Client: What stands out at this site on the bacterial cysteine-rich CPCC domain-containing protein?

Consultant: A phenylalanine on a strand, offering its ring to the binder, with glutamates nearby.

Client: Here is the target: MNYACPCCGYLTFDEKPCGSFEICPVCYWEDDNIQNDNPTRKGGANGVCLNEAKKNFAKFGAIKVEFVKTVRKPLPEESSRSID

And the starting nanobody: QVQLVESGGGSVQAGGSLRLSCAASGSLAGLKYKAWFRQAPGKGREGVAVIGDGGVMADAVKGRFTISQDNAKNTLYLQMNSLKPEDTAMYYCAAREEVDEPAYYHHPRGIIYWGQGTQVTVSS

Backbone model:
């Protein structure tokens, strides 16, 4: 079962993202529970806050420009949850 | 490659202060981030403070704990003020090394280093 990334929304996490500090392969958001719970908080594992990371992902495909060549497109199974 | 050793834990009465130290065997300056985690008995491990491009703290400890590092001494600190019984936990130092590789089909996996932990007990 896959869980949605707090930043990009793709189902890239094997566990609920509540402080595992795993990294999303699609946007490079690291699961920092403090930043997940405080979307305007900069620093931490990601440097940029969650709100800024979401804007960056929408603009150029990653949480920061330096990760654009590191991330990948979502896999088919990572796309939005199907409606039953 | 990096070993982390915590110290400074102990017993303290509510309202007291402690300063935790985390000595690193390798350079802290080159690591992506450094963090303190805690785990209370019967609970999961949670992030308390993380330092990268500034500090990030858990809401429960906001304003009471301060993370810092001394690159000359290669040491990470957690200054804990106004301690409460609910702060009782094993405290862990952690750091993440960045691994710069493409994400093909699997999660990119950086190396995260953990210390052995130091116990903090706050009595009322």
């Amino acid at each position: 079962m896959n869980y949605a990334c707090p930043c990009c929304g793709y189902l890239t996490f094997d566990e609920k993202p509540c402080g595992s500090f795993e990294i999303c392969p699609v946007c490079y958001w690291e699961d920092d529970n403090i930043q997940n719970d405080n979307p305007t908080r900069k620093g931490g594992a990601n440097g940029v806050c969650l709100n800024e990371a979401k804007k960056n992902f929408a603009k150029f495909g990653a949480i920061k420009v330096e990760f654009v060549k590191t991330v990948r497109k979502p896999l088919p199974e990572e796309s939005s949850r199907s409606i039953d | 490659q990096v070993q982390l050793v915590e110290s400074g834990g102990g017993s303290v009465q509510a309202g007291g202060s402690l300063r935790l130290s985390c000595a690193a065997s390798g350079s802290l300056a080159g690591l992506k981030y450094k963090a303190w985690f805690r785990q209370a008995p019967g609970k999961g491990r949670e992030g308390v403070a993380v330092i990268g491009d500034g500090g990030v703290m858990a809401d429960a400890v906001k304003g009471r704990f301060t993370i810092s590092q001394d690159n000359a001494k290669n040491t990470l600190y957690l200054q804990m003020n106004s301690l409460k019984p609910e702060d009782t936990a094993m405290y862990y130092c952690a750091a993440r090394e960045e691994v710069d590789e493409p994400a093909y089909y699997h999660h990119p996996r950086g190396i995260i280093y953990w210390g052995q932990g130091t116990q903090v007990t706050v009595s009322s």

Consultant: Numbering runs sequentially along each chain, without an antibody scheme. Every structure and binding effect here is computed, not measured. Each candidate is compared with the template, the best design so far.

Client: Weaker or stronger: the binder with p.Arg96Lys + p.His106Trp?

Consultant: Weaker, by prediction, with no reliable pose. In CDR3, Arg96 pairs with target Glu30 and hydrogen-bonds to the backbone of target Phe21, while His106 only grazes the surface. Lysine may not manage both jobs, but tryptophan could also be responsible.

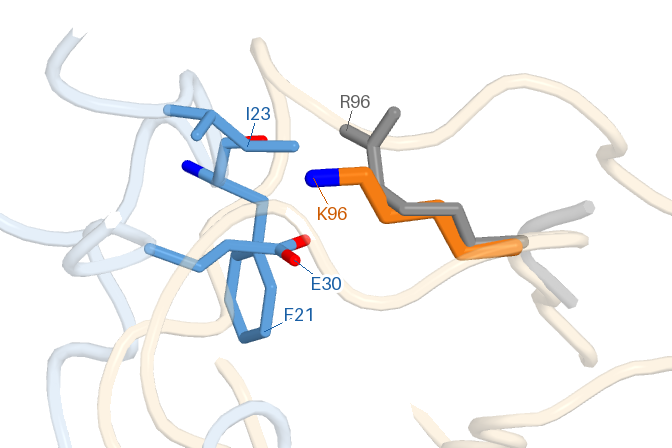
Overlay of p.Arg96Lys near target Phe21, Ile23 and Glu30, with the old side chain gray, the new orange and the target blue. Here and below, any dashes link polar atoms that lie close in one sampled model; the text counts only contacts that most of the models share.

Client: Would p.Arg96Trp be a gain or a loss?

Consultant: A predicted loss, and the placement becomes uncertain. Tryptophan cannot form a salt bridge with target Glu30, which suggests that bulk is no substitute for arginine's charge.

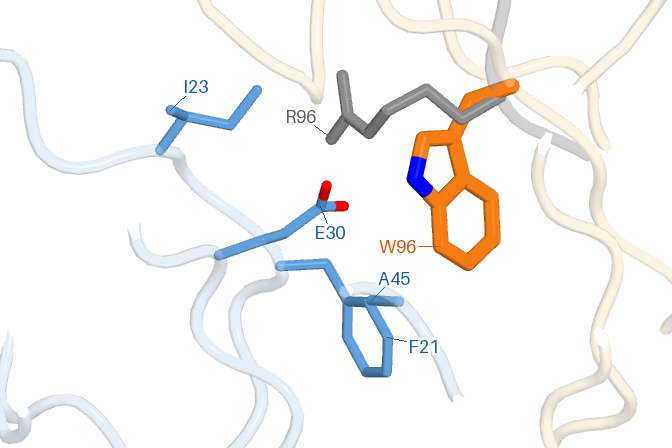
Overlay of p.Arg96Trp near target Phe21, Glu30 and Ala45.

Client: True or false: p.Val50Leu weakens binding.

Consultant: False; predicted binding barely shifts. This CDR2 residue still contacts target Phe21 and Gly44 and now reaches Ala45. Either aliphatic side chain seems to fit, and valine stays.

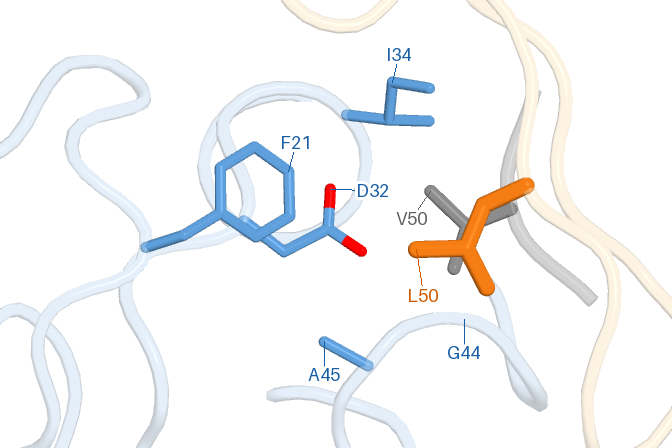
The p.Val50Leu mutation beside target Phe21, Gly44 and Ala45.

Client: Would p.Lys32Tyr + p.Asp53Gln + p.Met57Leu lose grip?

Consultant: Yes, its modelled grip loosens, leaving no dependable pose. CDR1's Lys32 had a salt bridge to target Glu30, which tyrosine cannot make. In CDR2, Asp53 rested on target Gly47 and Met57 brushed Ile34. Their effects cannot be separated.

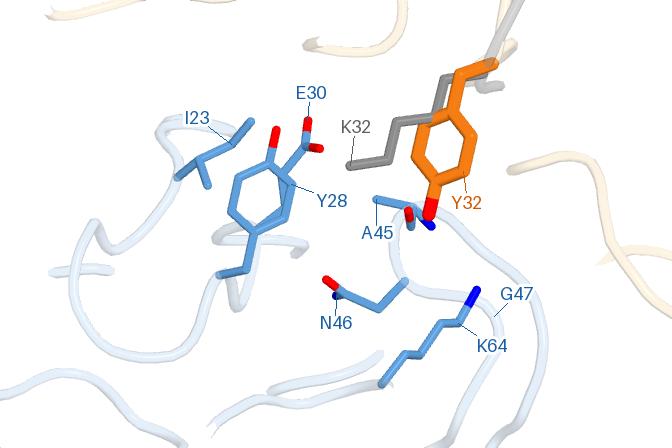
Overlay of p.Lys32Tyr near target Tyr28 and Glu30.

Client: Any binding benefit from p.Tyr104Phe + p.His107Tyr?

Consultant: None. It's a predicted liability, with uncertain docking. Tyr104 bonded to target Arg72 through its backbone, which phenylalanine retains. His107 hydrogen-bonded to the backbone of target Thr12 and Ile23, so its larger replacement is the likelier, though unproven, cause.

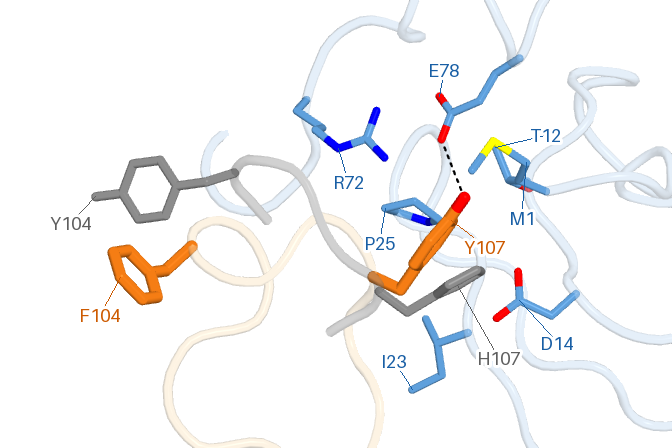
The p.His107Tyr + p.Tyr104Phe mutations near target Thr12, Ile23 and Arg72.

Client: How does binding shift, if at all, with p.Tyr33Phe + p.Ala58Phe + p.Tyr105Asp?

Consultant: Downward in the prediction, and no clear pose emerges. Tyr33 loses the hydroxyl that can bond to target Glu30, position 58 puts a ring where alanine met target Ile34, and Tyr105, backbone-bonded to target Arg72, turns acidic. Any of these could matter.

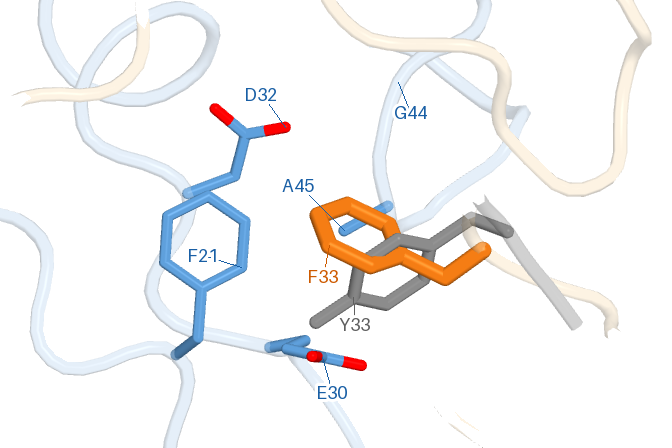
Overlay of p.Tyr33Phe near target Phe21, Glu30 and Ala45.

Client: Is p.Ala103Pro weaker or stronger?

Consultant: Neither, as computed. Proline keeps target Pro25 and adds Tyr28, but the backbone bond to target Thr70 goes, as does some packing elsewhere. The trade appears even, so alanine stays.

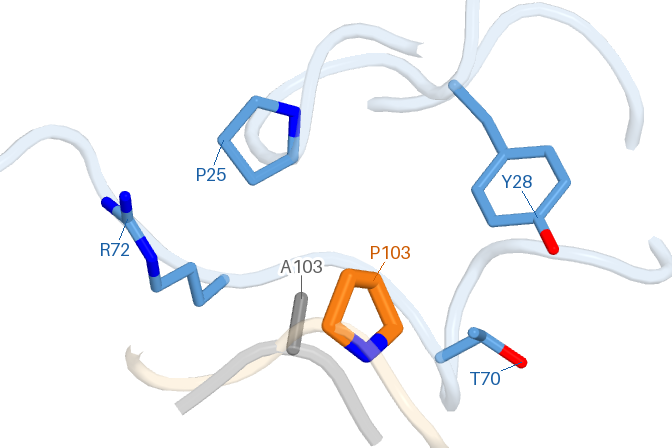
The p.Ala103Pro mutation near target Pro25, Tyr28 and Thr70.

Client: Gain or loss with p.Ala58Ile?

Consultant: A predicted gain, making this the template. Alanine reached only target Ile34; isoleucine also contacts Gln35, Arg41 and Gly44, apparently filling spare room. Binder Val56 gives up some packing, and binder Lys62 no longer sits near the like charge of target Arg41.

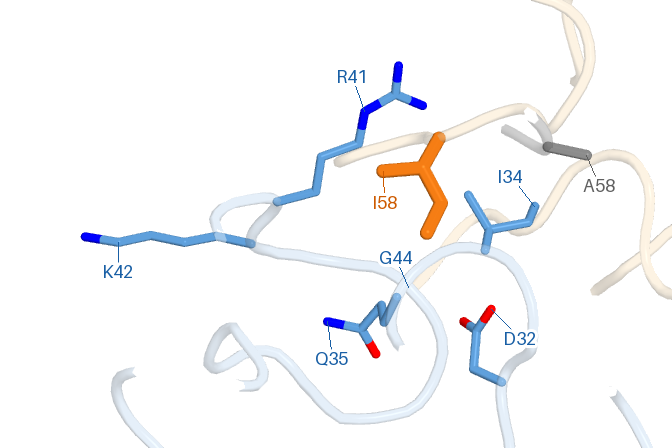
Overlay of p.Ala58Ile among target Ile34, Gln35, Arg41 and Gly44.

Client: True or false: p.Tyr33Ala + p.Val56Gly + p.Ile58Asp makes a weaker binder.

Consultant: True, much weaker by prediction, without a trustworthy pose. Tyr33 covered target Glu30 and Ala45, Val56 lay on Gly43, and Ile58 nestled against Ile34. Stripping two side chains and charging the third probably removes too much packing.

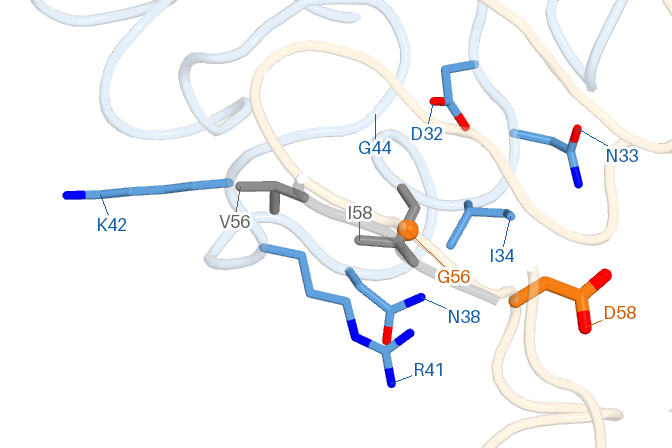
Overlay of p.Ile58Asp + p.Val56Gly near target Ile34, Arg41 and Gly44.

Client: Would p.Val99Ile loosen its hold?

Consultant: No, the predicted hold is about the same. Isoleucine settles against target Ile23, which valine only skimmed, while other CDR3 contacts come and go. Valine is retained.

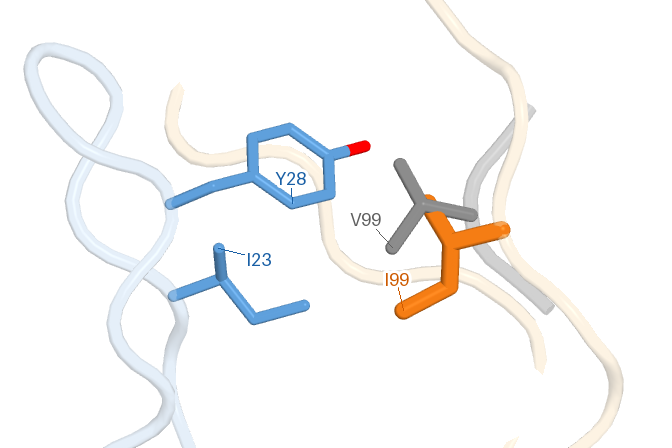
The p.Val99Ile mutation beside target Ile23 and Tyr28.

Client: Any benefit from p.Ile58Ser + p.Asp59His + p.Arg96Glu?

Consultant: None. It's a severe predicted liability, and the pose is unresolved. Serine offers less surface to target Ile34, and glutamate would face target Glu30 with a like charge. Asp59 bonded to target Arg41 through its backbone, so histidine's part is unclear.

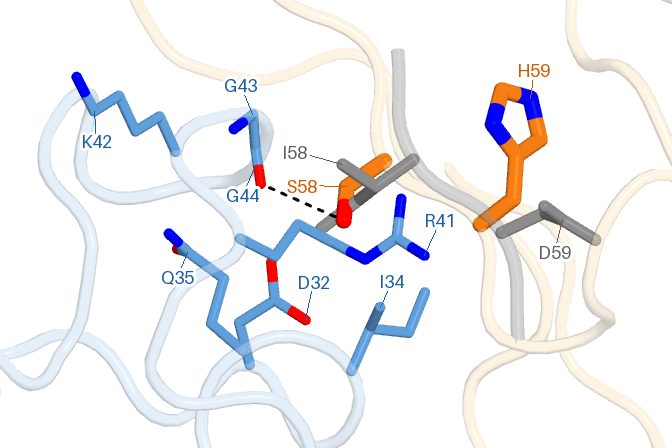
The p.Ile58Ser + p.Asp59His mutations near target Ile34, Gln35 and Arg41.

Client: Can you tell me how binding shifts with p.Lys32Arg + p.Arg96Ser?

Consultant: Sharply downward in the model, with no settled placement. Both original residues paired with target Glu30. Position 32 stays positive, but that apparently cannot replace Arg96's salt bridge and backbone bond to target Phe21.

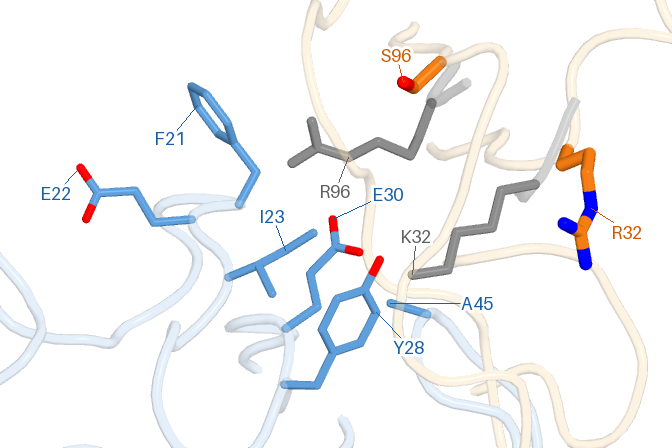
Overlay of p.Arg96Ser + p.Lys32Arg near target Phe21 and Glu30.

Client: Weaker or stronger with p.Ile58Trp + p.Pro108Val?

Consultant: Far weaker, as predicted, and not reliably docked. Tryptophan may overfill the space by target Ile34 and Arg41. Valine also replaces a rigid CDR3 proline lying on target Ile23, Pro25 and Tyr28, so the cause remains open.

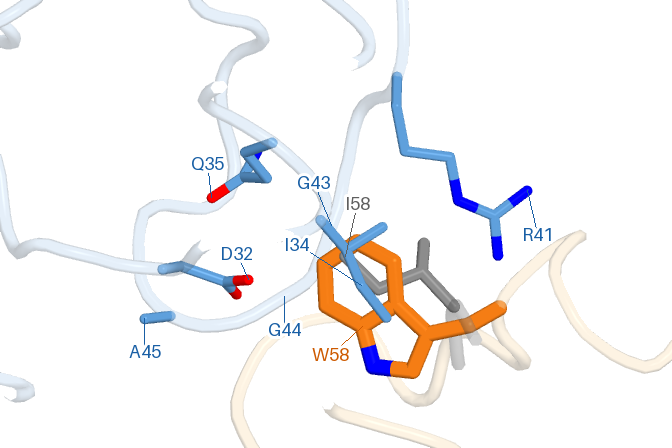
The p.Ile58Trp mutation near target Ile34, Arg41 and Gly44.

Client: Would p.Tyr33Leu be a gain or a loss?

Consultant: A computed gain, and it becomes the template. Leucine gives up target Glu30, keeps Ala45 and picks up Phe21. Binder Lys32 loses its salt bridge, while binder Gly52 gains a backbone bond to target Gly44. Nonpolar packing here seems worth more than tyrosine's hydrogen bond.

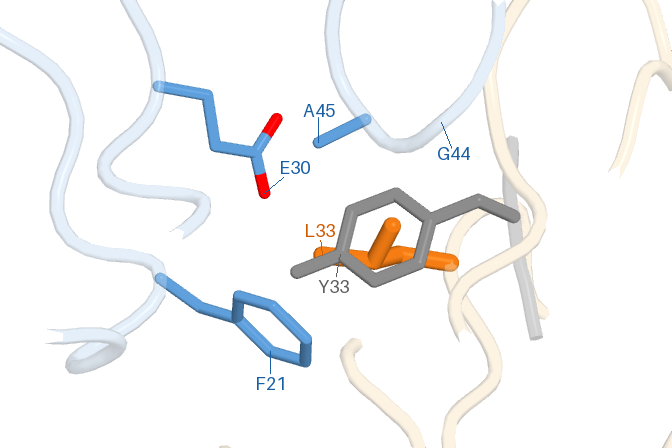
The p.Tyr33Leu mutation among target Phe21, Glu30 and Ala45.

Client: True or false: p.Val56Leu + p.Asp59Thr + p.Pro108Arg weakens binding.

Consultant: False, it is predicted to bind more strongly, and all three enter the template. Leu56 and Thr59 keep their predecessors' contacts with target Gly43, Gly44 and Arg41. Arg108 loses proline's packing and finds no stable partner, but binder Arg109 gains a salt bridge to target Glu22. Added positive charge may suit this acidic target, though no single mutation can be credited.

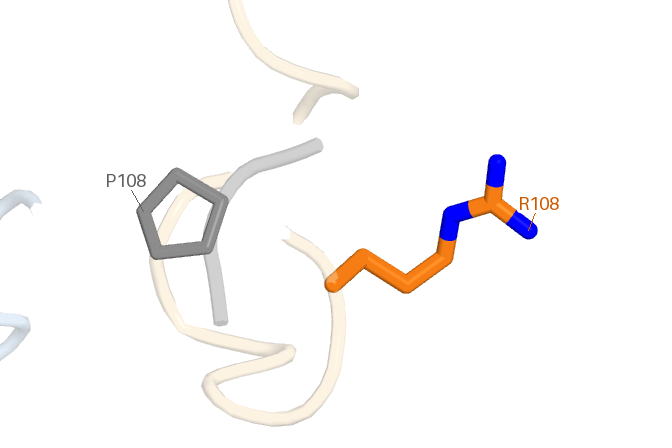
Overlay of p.Pro108Arg, with no target residue close enough to draw.

Client: Would the p.Gly52Asp variant lose grip?

Consultant: Yes, its predicted grip slackens. Like glycine, aspartate hardly reaches target Gly44, and the hydrogen bonds from binder Leu56 to Gly44 and binder Arg96 to target Phe21 disappear. A negative charge may sit poorly beside backbone carbonyls.

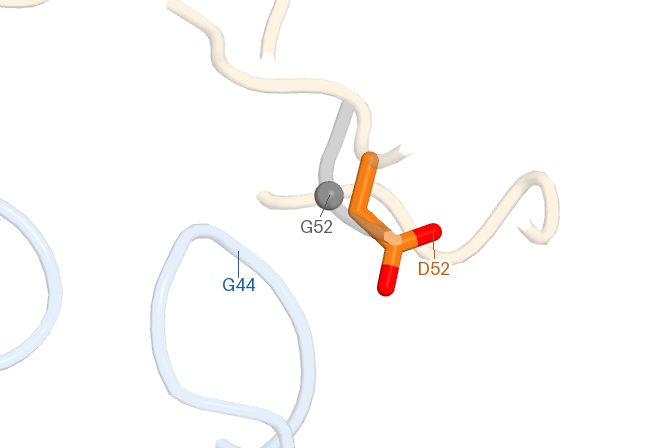
The p.Gly52Asp mutation beside target Gly44.

Client: Any benefit from p.Gly52Asn + p.Ile58Val?

Consultant: Yes, a predicted benefit, and both join the template. Asparagine hydrogen-bonds to the backbone of target Gly44, plausibly because its amide can donate where aspartate cannot. Valine keeps isoleucine's partners, and binder Ala60 gains a backbone bond to target Arg41. Neither mutation is isolated.

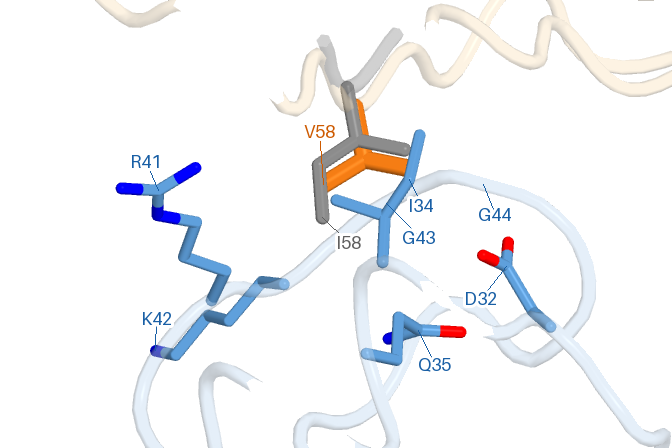
The p.Ile58Val mutation among target Ile34, Gln35, Arg41 and Gly44.

Client: Which design comes out best overall?

Consultant: That one, carrying p.Tyr33Leu + p.Gly52Asn + p.Val56Leu + p.Ala58Val + p.Asp59Thr + p.Pro108Arg. Its predicted binding is far better than at the start, and its interface is modelled with confidence.

Its sequence is: QVQLVESGGGSVQAGGSLRLSCAASGSLAGLKLKAWFRQAPGKGREGVAVINDGGLMVTAVKGRFTISQDNAKNTLYLQMNSLKPEDTAMYYCAAREEVDEPAYYHHRRGIIYWGQGTQVTVSS

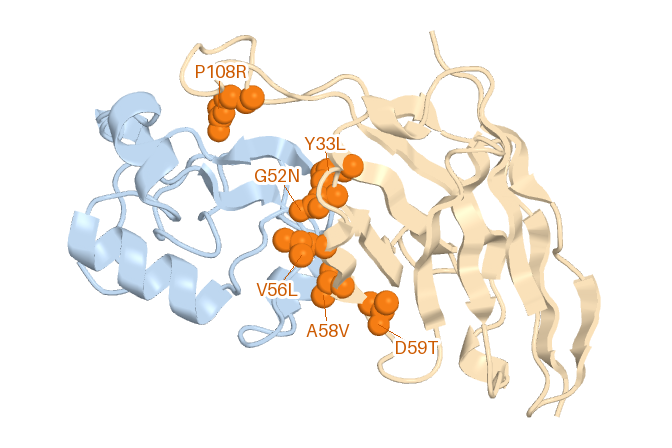
The final complex, with the target pale blue, the binder pale orange and the changed side chains as orange spheres.

Client: So what does this target want from a binder?

Consultant: The predictions favor nonpolar cover for target Phe21, supplied by binder Leu33, Ala35, Phe37 and Val50, with binder Arg96 bonding to its backbone and pairing with target Glu30. They favor a medium, branched aliphatic residue at binder position 58 against target Ile34. Along the target's loop from Arg41 to Gly44, they favor hydrogen bonds, from the neutral amide of binder Asn52 and the backbone of binder positions 56, 59 and 60. Target Glu22 suits positive partners: in the final model, binder Arg108 and Arg109 both pair with it.

They argue against replacing Arg96, since every candidate that does so is predicted to bind more weakly, and against aspartate at binder position 52. Aromatic or small polar residues at position 58 also look unfavorable, though they appear only alongside other mutations.